A phenylalanine near the start of the target chain sat on a strand beside a patch of hydrophobic side chains, with a tyrosine-bearing helix completing the site. The target was a putative transposase from Legionella nautarum, a YhgA-like domain-containing protein, and the design was a 65-residue minibinder. All structures here were modelled, and every effect on binding was a computed judgment rather than a measurement.

Target sequence: MLFKTKIGKKEAYLYILLEHQSSPDELMPFRLLKYLCNIMDNHLKSQKAKKLPLVYPLVIYHGKRKYPFSTNLSDLIDAPKELVDSYFLKPFQLMDLGQIDDKVLKQHAWSGVMEFALKHIFARDILPYLKEIADILHKLTLSGGRHYIEIVLQYLLERGELSDQSKFFSLINKEIFPDVGEKIMSLQNN

Starting binder: SEKERNKKKAKKFLIEVAKLAEKYMDPEDAEPLIELISIILNNDEFEPYEPESEDKDGNIIWRQL

The predicted pose of the binder on its target:
């Protein structure tokens, strides 16, 4: 049973589930999570709200036998407890590349070019940013990084916005590596 | 009306839930629940719902009582 009310001007919900000992649900914490998400989603859609409502869940269990299962959602995860407890329902991990200085990203050897590409992938034109990392890409070709460079360039070509695709390949051929440029053009034409 | 009868039944149910919480729950856990029930019972515009069905994606379709 769900009870919708207001606390001041804000909507709030009390959700009460009655469970009998004859059919206890080991996955009750997950079932409750699904109901809470449904109530919260309906609230966001119907109210055009920017914040979630209060949803208080209560399970009333009745029977002579003690409730046999965990009430904690994290206990349902089939993984080592220390691993689960380290991240589950905690603030999610964020790597905000936009807050990292481009000079720092360019100093990250092999990972720096992919991190820089990800930071700028939504730019209206990626050619200026490709120019900025061209020297790093060239250095990586000299140190055996050809396959990695092909991955980065293919990512930019598939996901990036290019003002002039011919200039993209010209930049690769003249400043980075001629074979890499030819390979990428061949893949697109095939 | 049927809506008014359902609302009276819902109020009676919530009063019994509050009594159970006061009797059997630790005071620290019971206090926020009893407060929320009191807010509901003092609000003539509260809306009781029950699950009616699930859609194809597993979302609950709620029916107002």
């Amino acid at each position: 049973m769900l009870f919708k009310t207001k606390i001041g001007k804000k909507e709030a919900y009390l959700y009460i589930l009655l469970e009998h000992q004859s059919s206890p649900d080991e996955l009750m914490p997950f079932r409750l999570l699904k109901y809470l998400c449904n109530i919260m989603d309906n609230h966001l859609k119907s109210q055009k709200a920017k914040k979630l409502p209060l949803v208080y869940p209560l399970v009333i269990y009745h029977g002579k036998r003690k409730y046999p299962f965990s009430t904690n959602l994290s206990d349902l995860i089939d993984a080592p407890k220390e691993l689960v407890d380290s991240y589950f329902l905690k603030p999610f991990q964020l790597m905000d590349l936009g807050q990292i200085d481009d000079k720092v990203l360019k100093q990250h050897a092999w990972s720096g070019v992919m991190e820089f590409a990800l930071k700028h992938i939504f730019a209206r034109d990626i050619l200026p940013y490709l120019k900025e990392i061209a020297d790093i890409l060239h250095k990586l070709t000299l140190s055996g990084g050809r396959h990695y460079i092909e991955i980065v360039l293919q990512y930019l070509l598939e996901r990036g916005e290019l003002s002039d695709q011919s200039k993209f390949f010209s930049l690769i051929n003249k400043e980075i590596f001629p074979d890499v440029g030819e390979k990428i053009m061949s893949l697109q034409n095939n | 009306s049927e809506k008014e009868r359902n609302k009276k039944k819902a109020k009676k149910f919530l009063i019994e839930v509050a009594k159970l919480a006061e009797k059997y729950m630790d005071p620290e856990d019971a206090e926020p629940l009893i407060e929320l029930i009191s807010i509901i019972l003092n609000n003539d515009e509260f809306e009781p719902y029950e699950p009616e069905s699930e859609d194809k994606d597993g979302n609950i379709i709620w029916r107002q009582l």

The binder's first two helices covered target F3, L14, I16, Y56 and L58. Its first strand paired with the backbone of target L2 and K4, and its second reached target Y35 and N38. Each mutant was built on the current lead, initially this design, and compared with it.

The first mutant, I37L, I40L, F46M and I60L, had no appreciable effect on predicted binding. On the binder's second helix, L37 settled against target L14, while L40 kept target T5 and L14 and added F3. Binder M46 stayed peripheral, and L60 still lay on target Y35. These hydrophobic exchanges seemed tolerated, but none was kept.

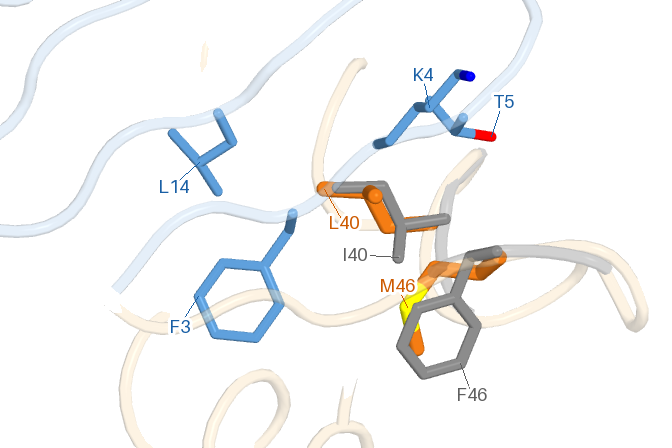
I40L and F46M near target F3, K4, T5 and L14, with old side chains gray, new ones orange and target residues blue. These views use one predicted model apiece and draw its polar contacts as dashes; the discussion ignores those that don't recur across predictions.

Judged against the current lead, I40Q, N43W, I60H and W62H diminished predicted binding. The model could not place this mutant reliably, so only the old contacts offered clues. Binder I40 had covered target T5 and L14, N43 had hydrogen-bonded to T5, and I60 had rested on Y35. Binder W62 had packed against target L2, Y15 and I39 and hydrogen-bonded to N38. Putting polar groups at hydrophobic contacts plausibly contributed.

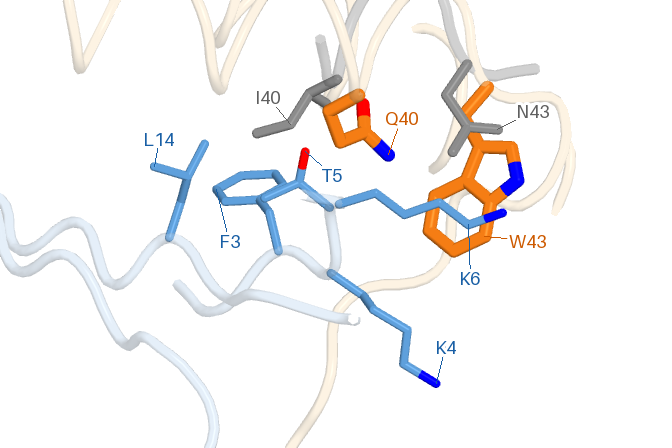
I40Q and N43W beside target F3, K4, T5, K6 and L14.

L33F with Y49Q gave a predicted loss in affinity, again without a trustworthy pose. Binder L33, on the second helix, had nestled among target L14, Y56 and L58, where a rigid ring might fit poorly. Glutamine at binder position 49 also removed the ring that had lain on target L2 and K4.

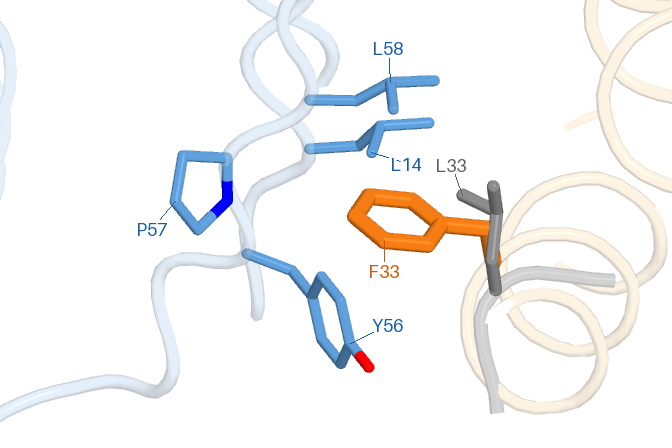
L33F among target L14, Y56, P57 and L58.

With L33M and E47Q, the binder likely ranked below the current lead. Its placement was uncertain. Methionine may have matched the same hydrophobic patch less well than branched leucine, while glutamine removed a negative charge beside target K4.

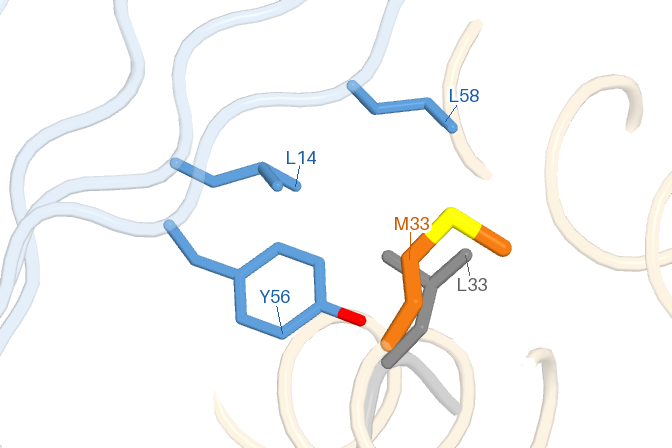
L33M facing target L14, Y56 and L58.

I39M with E47K was likely a wash. Binder M39, on the second helix, kept target I7 and added packing and a backbone hydrogen bond to T5. Binder K47 lost the strand pairing with target K4, perhaps through charge repulsion, and Y49 slipped off that lysine too. Gains and losses may have cancelled, and the starting design stayed the lead.

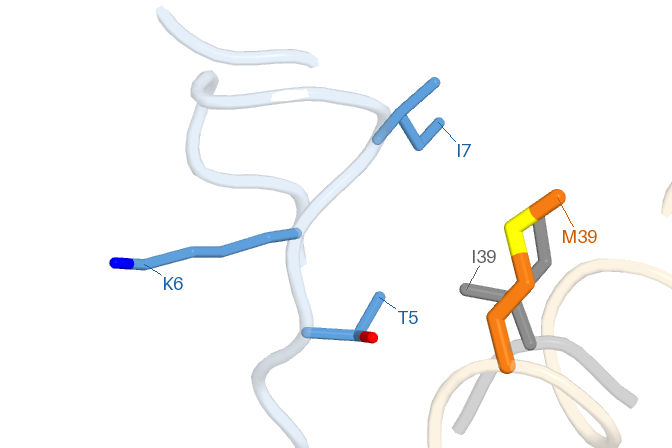
I39M alongside target T5, K6 and I7.

Introduced together, E47S and N59L impaired predicted binding. No dependable complex emerged. Binder N59 had only grazed target N38, whereas E47 had both paired with and packed against target K4. Serine could preserve the backbone bond but would offer little packing, which was one possible explanation.

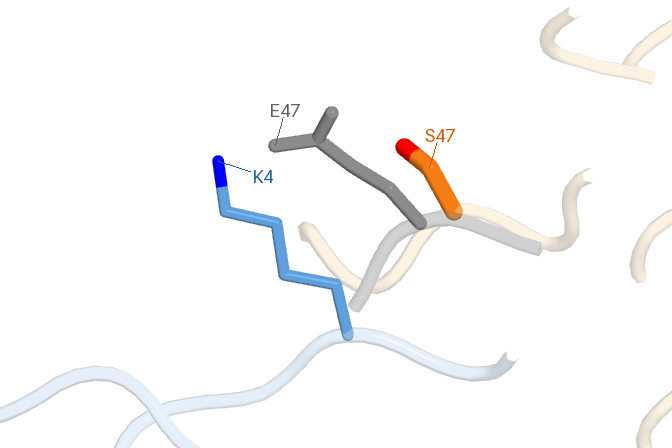
E47S next to target K4.

Relative to the current lead, I37L and Y49N weakened predicted binding. The docking was again uncertain. Because I37L had appeared in a neutral mutant, suspicion fell on Y49N, which left a short polar side chain where a ring had covered target L2 and K4.

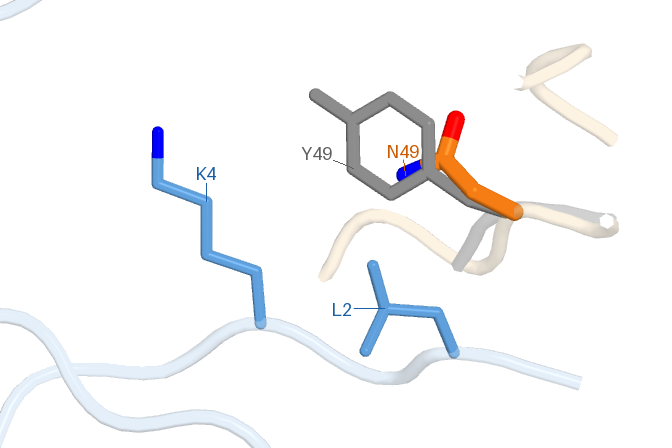
Y49N opposite target L2 and K4.

P48L with P51E brought a large predicted gain in affinity. Both changes lay in the binder's first strand. L48 retained target F3 and reached M1, while E51 packed on and hydrogen-bonded to target Y35, where proline had made no steady contact. Binder E47 gained a salt bridge to target K4, and A10 and I40 met F3 as binder F13 left it. Proline lacks an amide hydrogen and suits strands poorly, so these replacements may also have regularized the strand. The pair was carried forward.

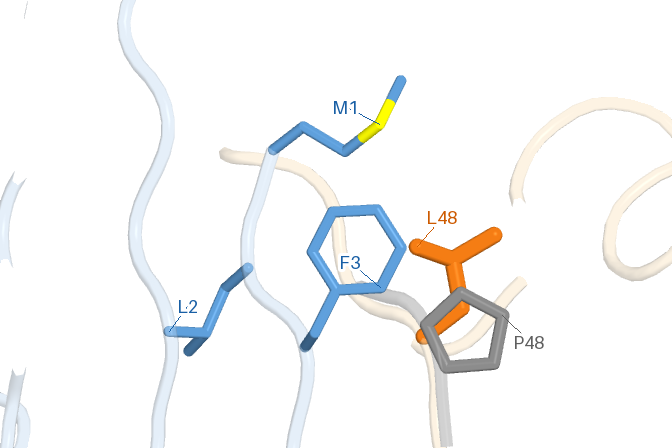
P48L against target M1, L2 and F3.

With P32I and I60P, the binder likely ranked above the current lead. Binder I32 brought a previously idle position on the second helix onto target Y56. On the second strand, P60 kept its packing on target Y35 and N38 but gave up a backbone hydrogen bond to N38, and binder E54 gained a hydrogen bond to Y35. Proline may have shaped the backbone favorably here. This became the current lead.

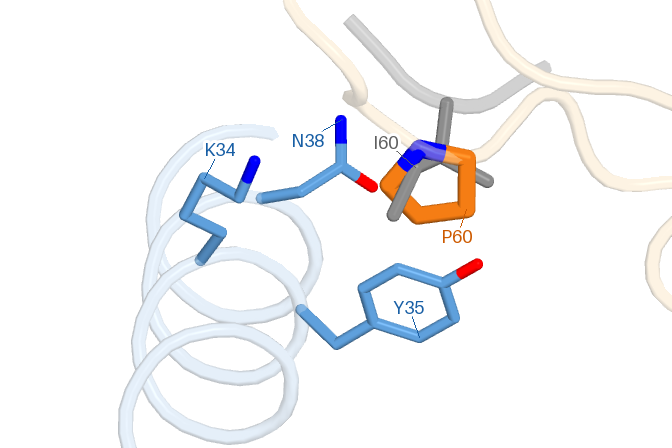
I60P beside target K34, Y35 and N38.

A10L with P60V was likely a severe setback. Binder L10, on the first helix, touched target F3 just as alanine had, so the extra bulk found no new partner. Binder V60 restored the backbone bond to target N38 but stopped packing on it, and binder E54 lost its bond to target Y35.

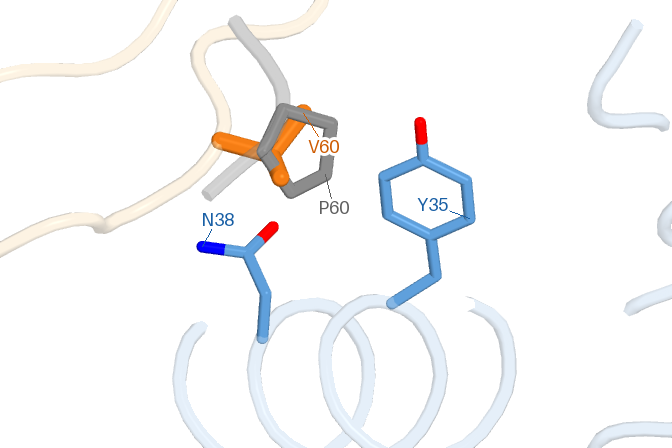
P60V near target Y35 and N38.

In combination, F13Y and I40F impaired modelled binding. Binder Y13 traded target M1 and L18 for F3, while F40 spread onto target K4 and Y13. Meanwhile binder I32 left target Y56, and binder L33 and L36 left target L14. The larger ring at position 40 may have propped the helix away from the patch.

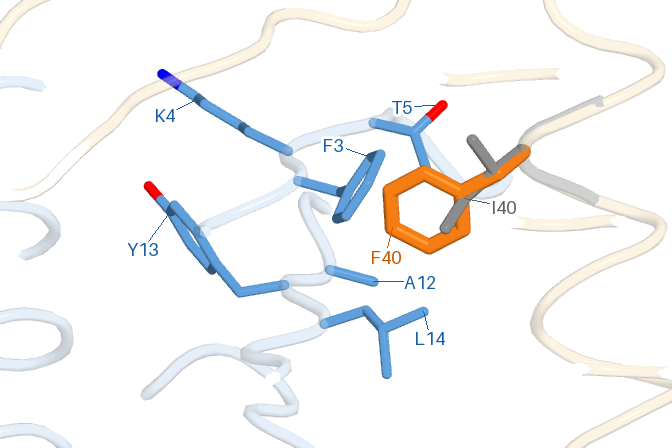
I40F amid target F3, K4, T5, Y13 and L14.

Against the current lead, L48F and P60V sharply diminished predicted binding. Binder F48 held target F3 but lost M1, and binder A10 and I40 ceded F3 to binder F13. Binder V60 packed on target N38 this time, yet the bond from binder E54 to target Y35 vanished again. That recurrence implicated the valine, although it was never tested alone.

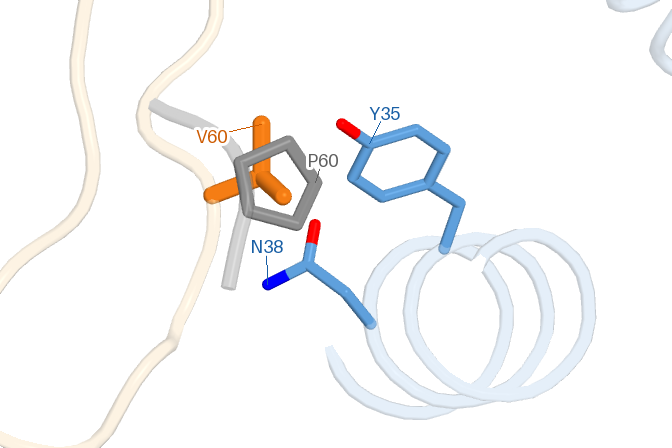
P60V next to target Y35 and N38.

A10G, N43D, Y49F and S53G produced a predicted gain in affinity. Binder F49 preserved its contacts with target L2 and K4, suggesting that the hydroxyl was dispensable, and D43 kept the loop's hydrogen bond to target T5. Binder G10 largely withdrew from target F3, and G53 made no steady contact. The contacts did not explain the gain, but all four changes entered the current lead.

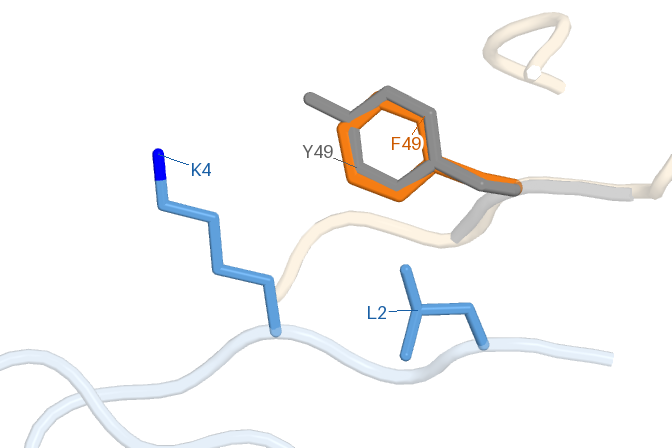
Y49F beside target L2 and K4.

With M25V, I40L, E47G and L48W, the binder likely ranked far below the current lead. Binder V25 lost a glancing contact with target Y56, and L40 kept isoleucine's partners. Binder G47 retained the strand pairing but forfeited the packing and salt bridge with target K4, while W48, like phenylalanine before it, missed target M1. Binder F13 also lost target L18, and binder E51 lost a salt bridge to target R31. The strand changes seemed the likeliest causes.

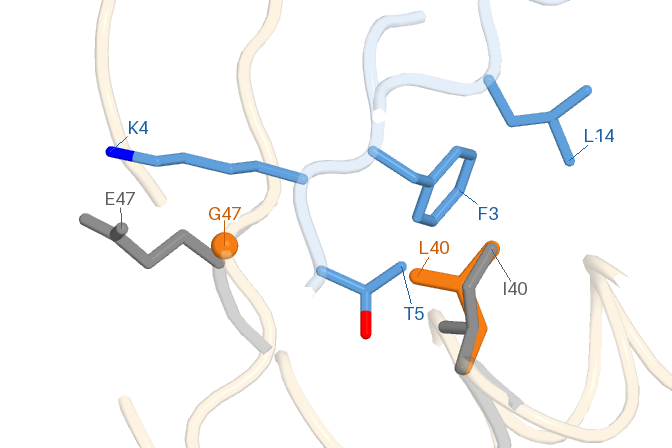
I40L and E47G near target F3, K4, T5 and L14.

L14A with P60G was likely a setback. Binder A14, on the first helix, still touched target F3, though with a much smaller side chain. Binder G60 lost target Y35 and only brushed N38. Either change could have thinned the packing, and neither was kept.

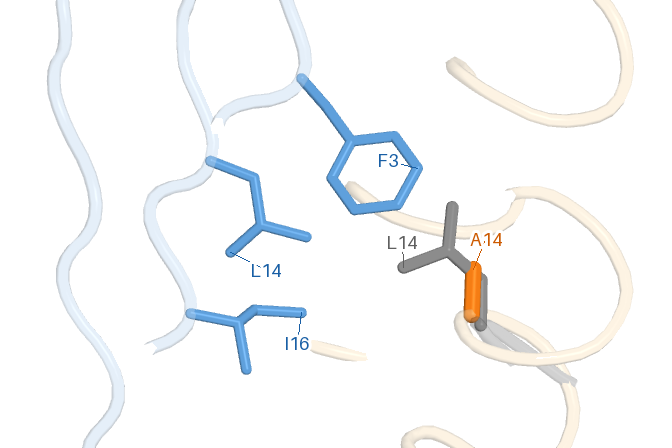
L14A facing target F3, L14 and I16.

The best design therefore carried A10G, P32I, N43D, P48L, Y49F, P51E, S53G and I60P. It had a confidently modelled interface and was predicted to bind far better than the start.

Final binder: SEKERNKKKGKKFLIEVAKLAEKYMDPEDAEILIELISIILNDDEFELFEEEGEDKDGNPIWRQL

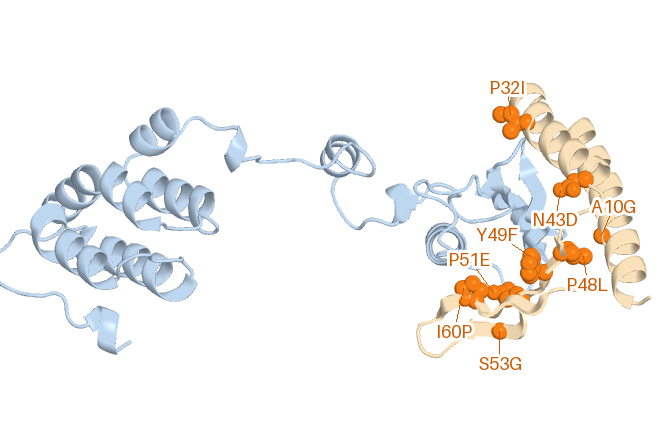
The final complex, with the target pale blue, the binder pale orange and side chains that differ from the start as orange spheres.

Although the changes were always tested in groups, the predictions favored a consistent arrangement. On the binder's pairing strand, they preferred glutamate at 47 for target K4, leucine at 48 for M1 and F3, an aromatic ring at 49 for L2 and K4, and glutamate at 51 for R31 and Y35. On its helices, they favored branched aliphatic residues at 32, 33, 36 and 40 over target T5, L14, Y56 and L58, with binder F13, L14 and V17 covering the neighboring hydrophobic surface. Binder D43 supplied a hydrogen bond to target T5, while binder E54, P60 and W62 held the target helix around Y35 and N38. The predictions argued against aromatic bulk at binder positions 33, 40 and 48, polar amides at 49, very small side chains at 47, and valine or glycine in place of P60.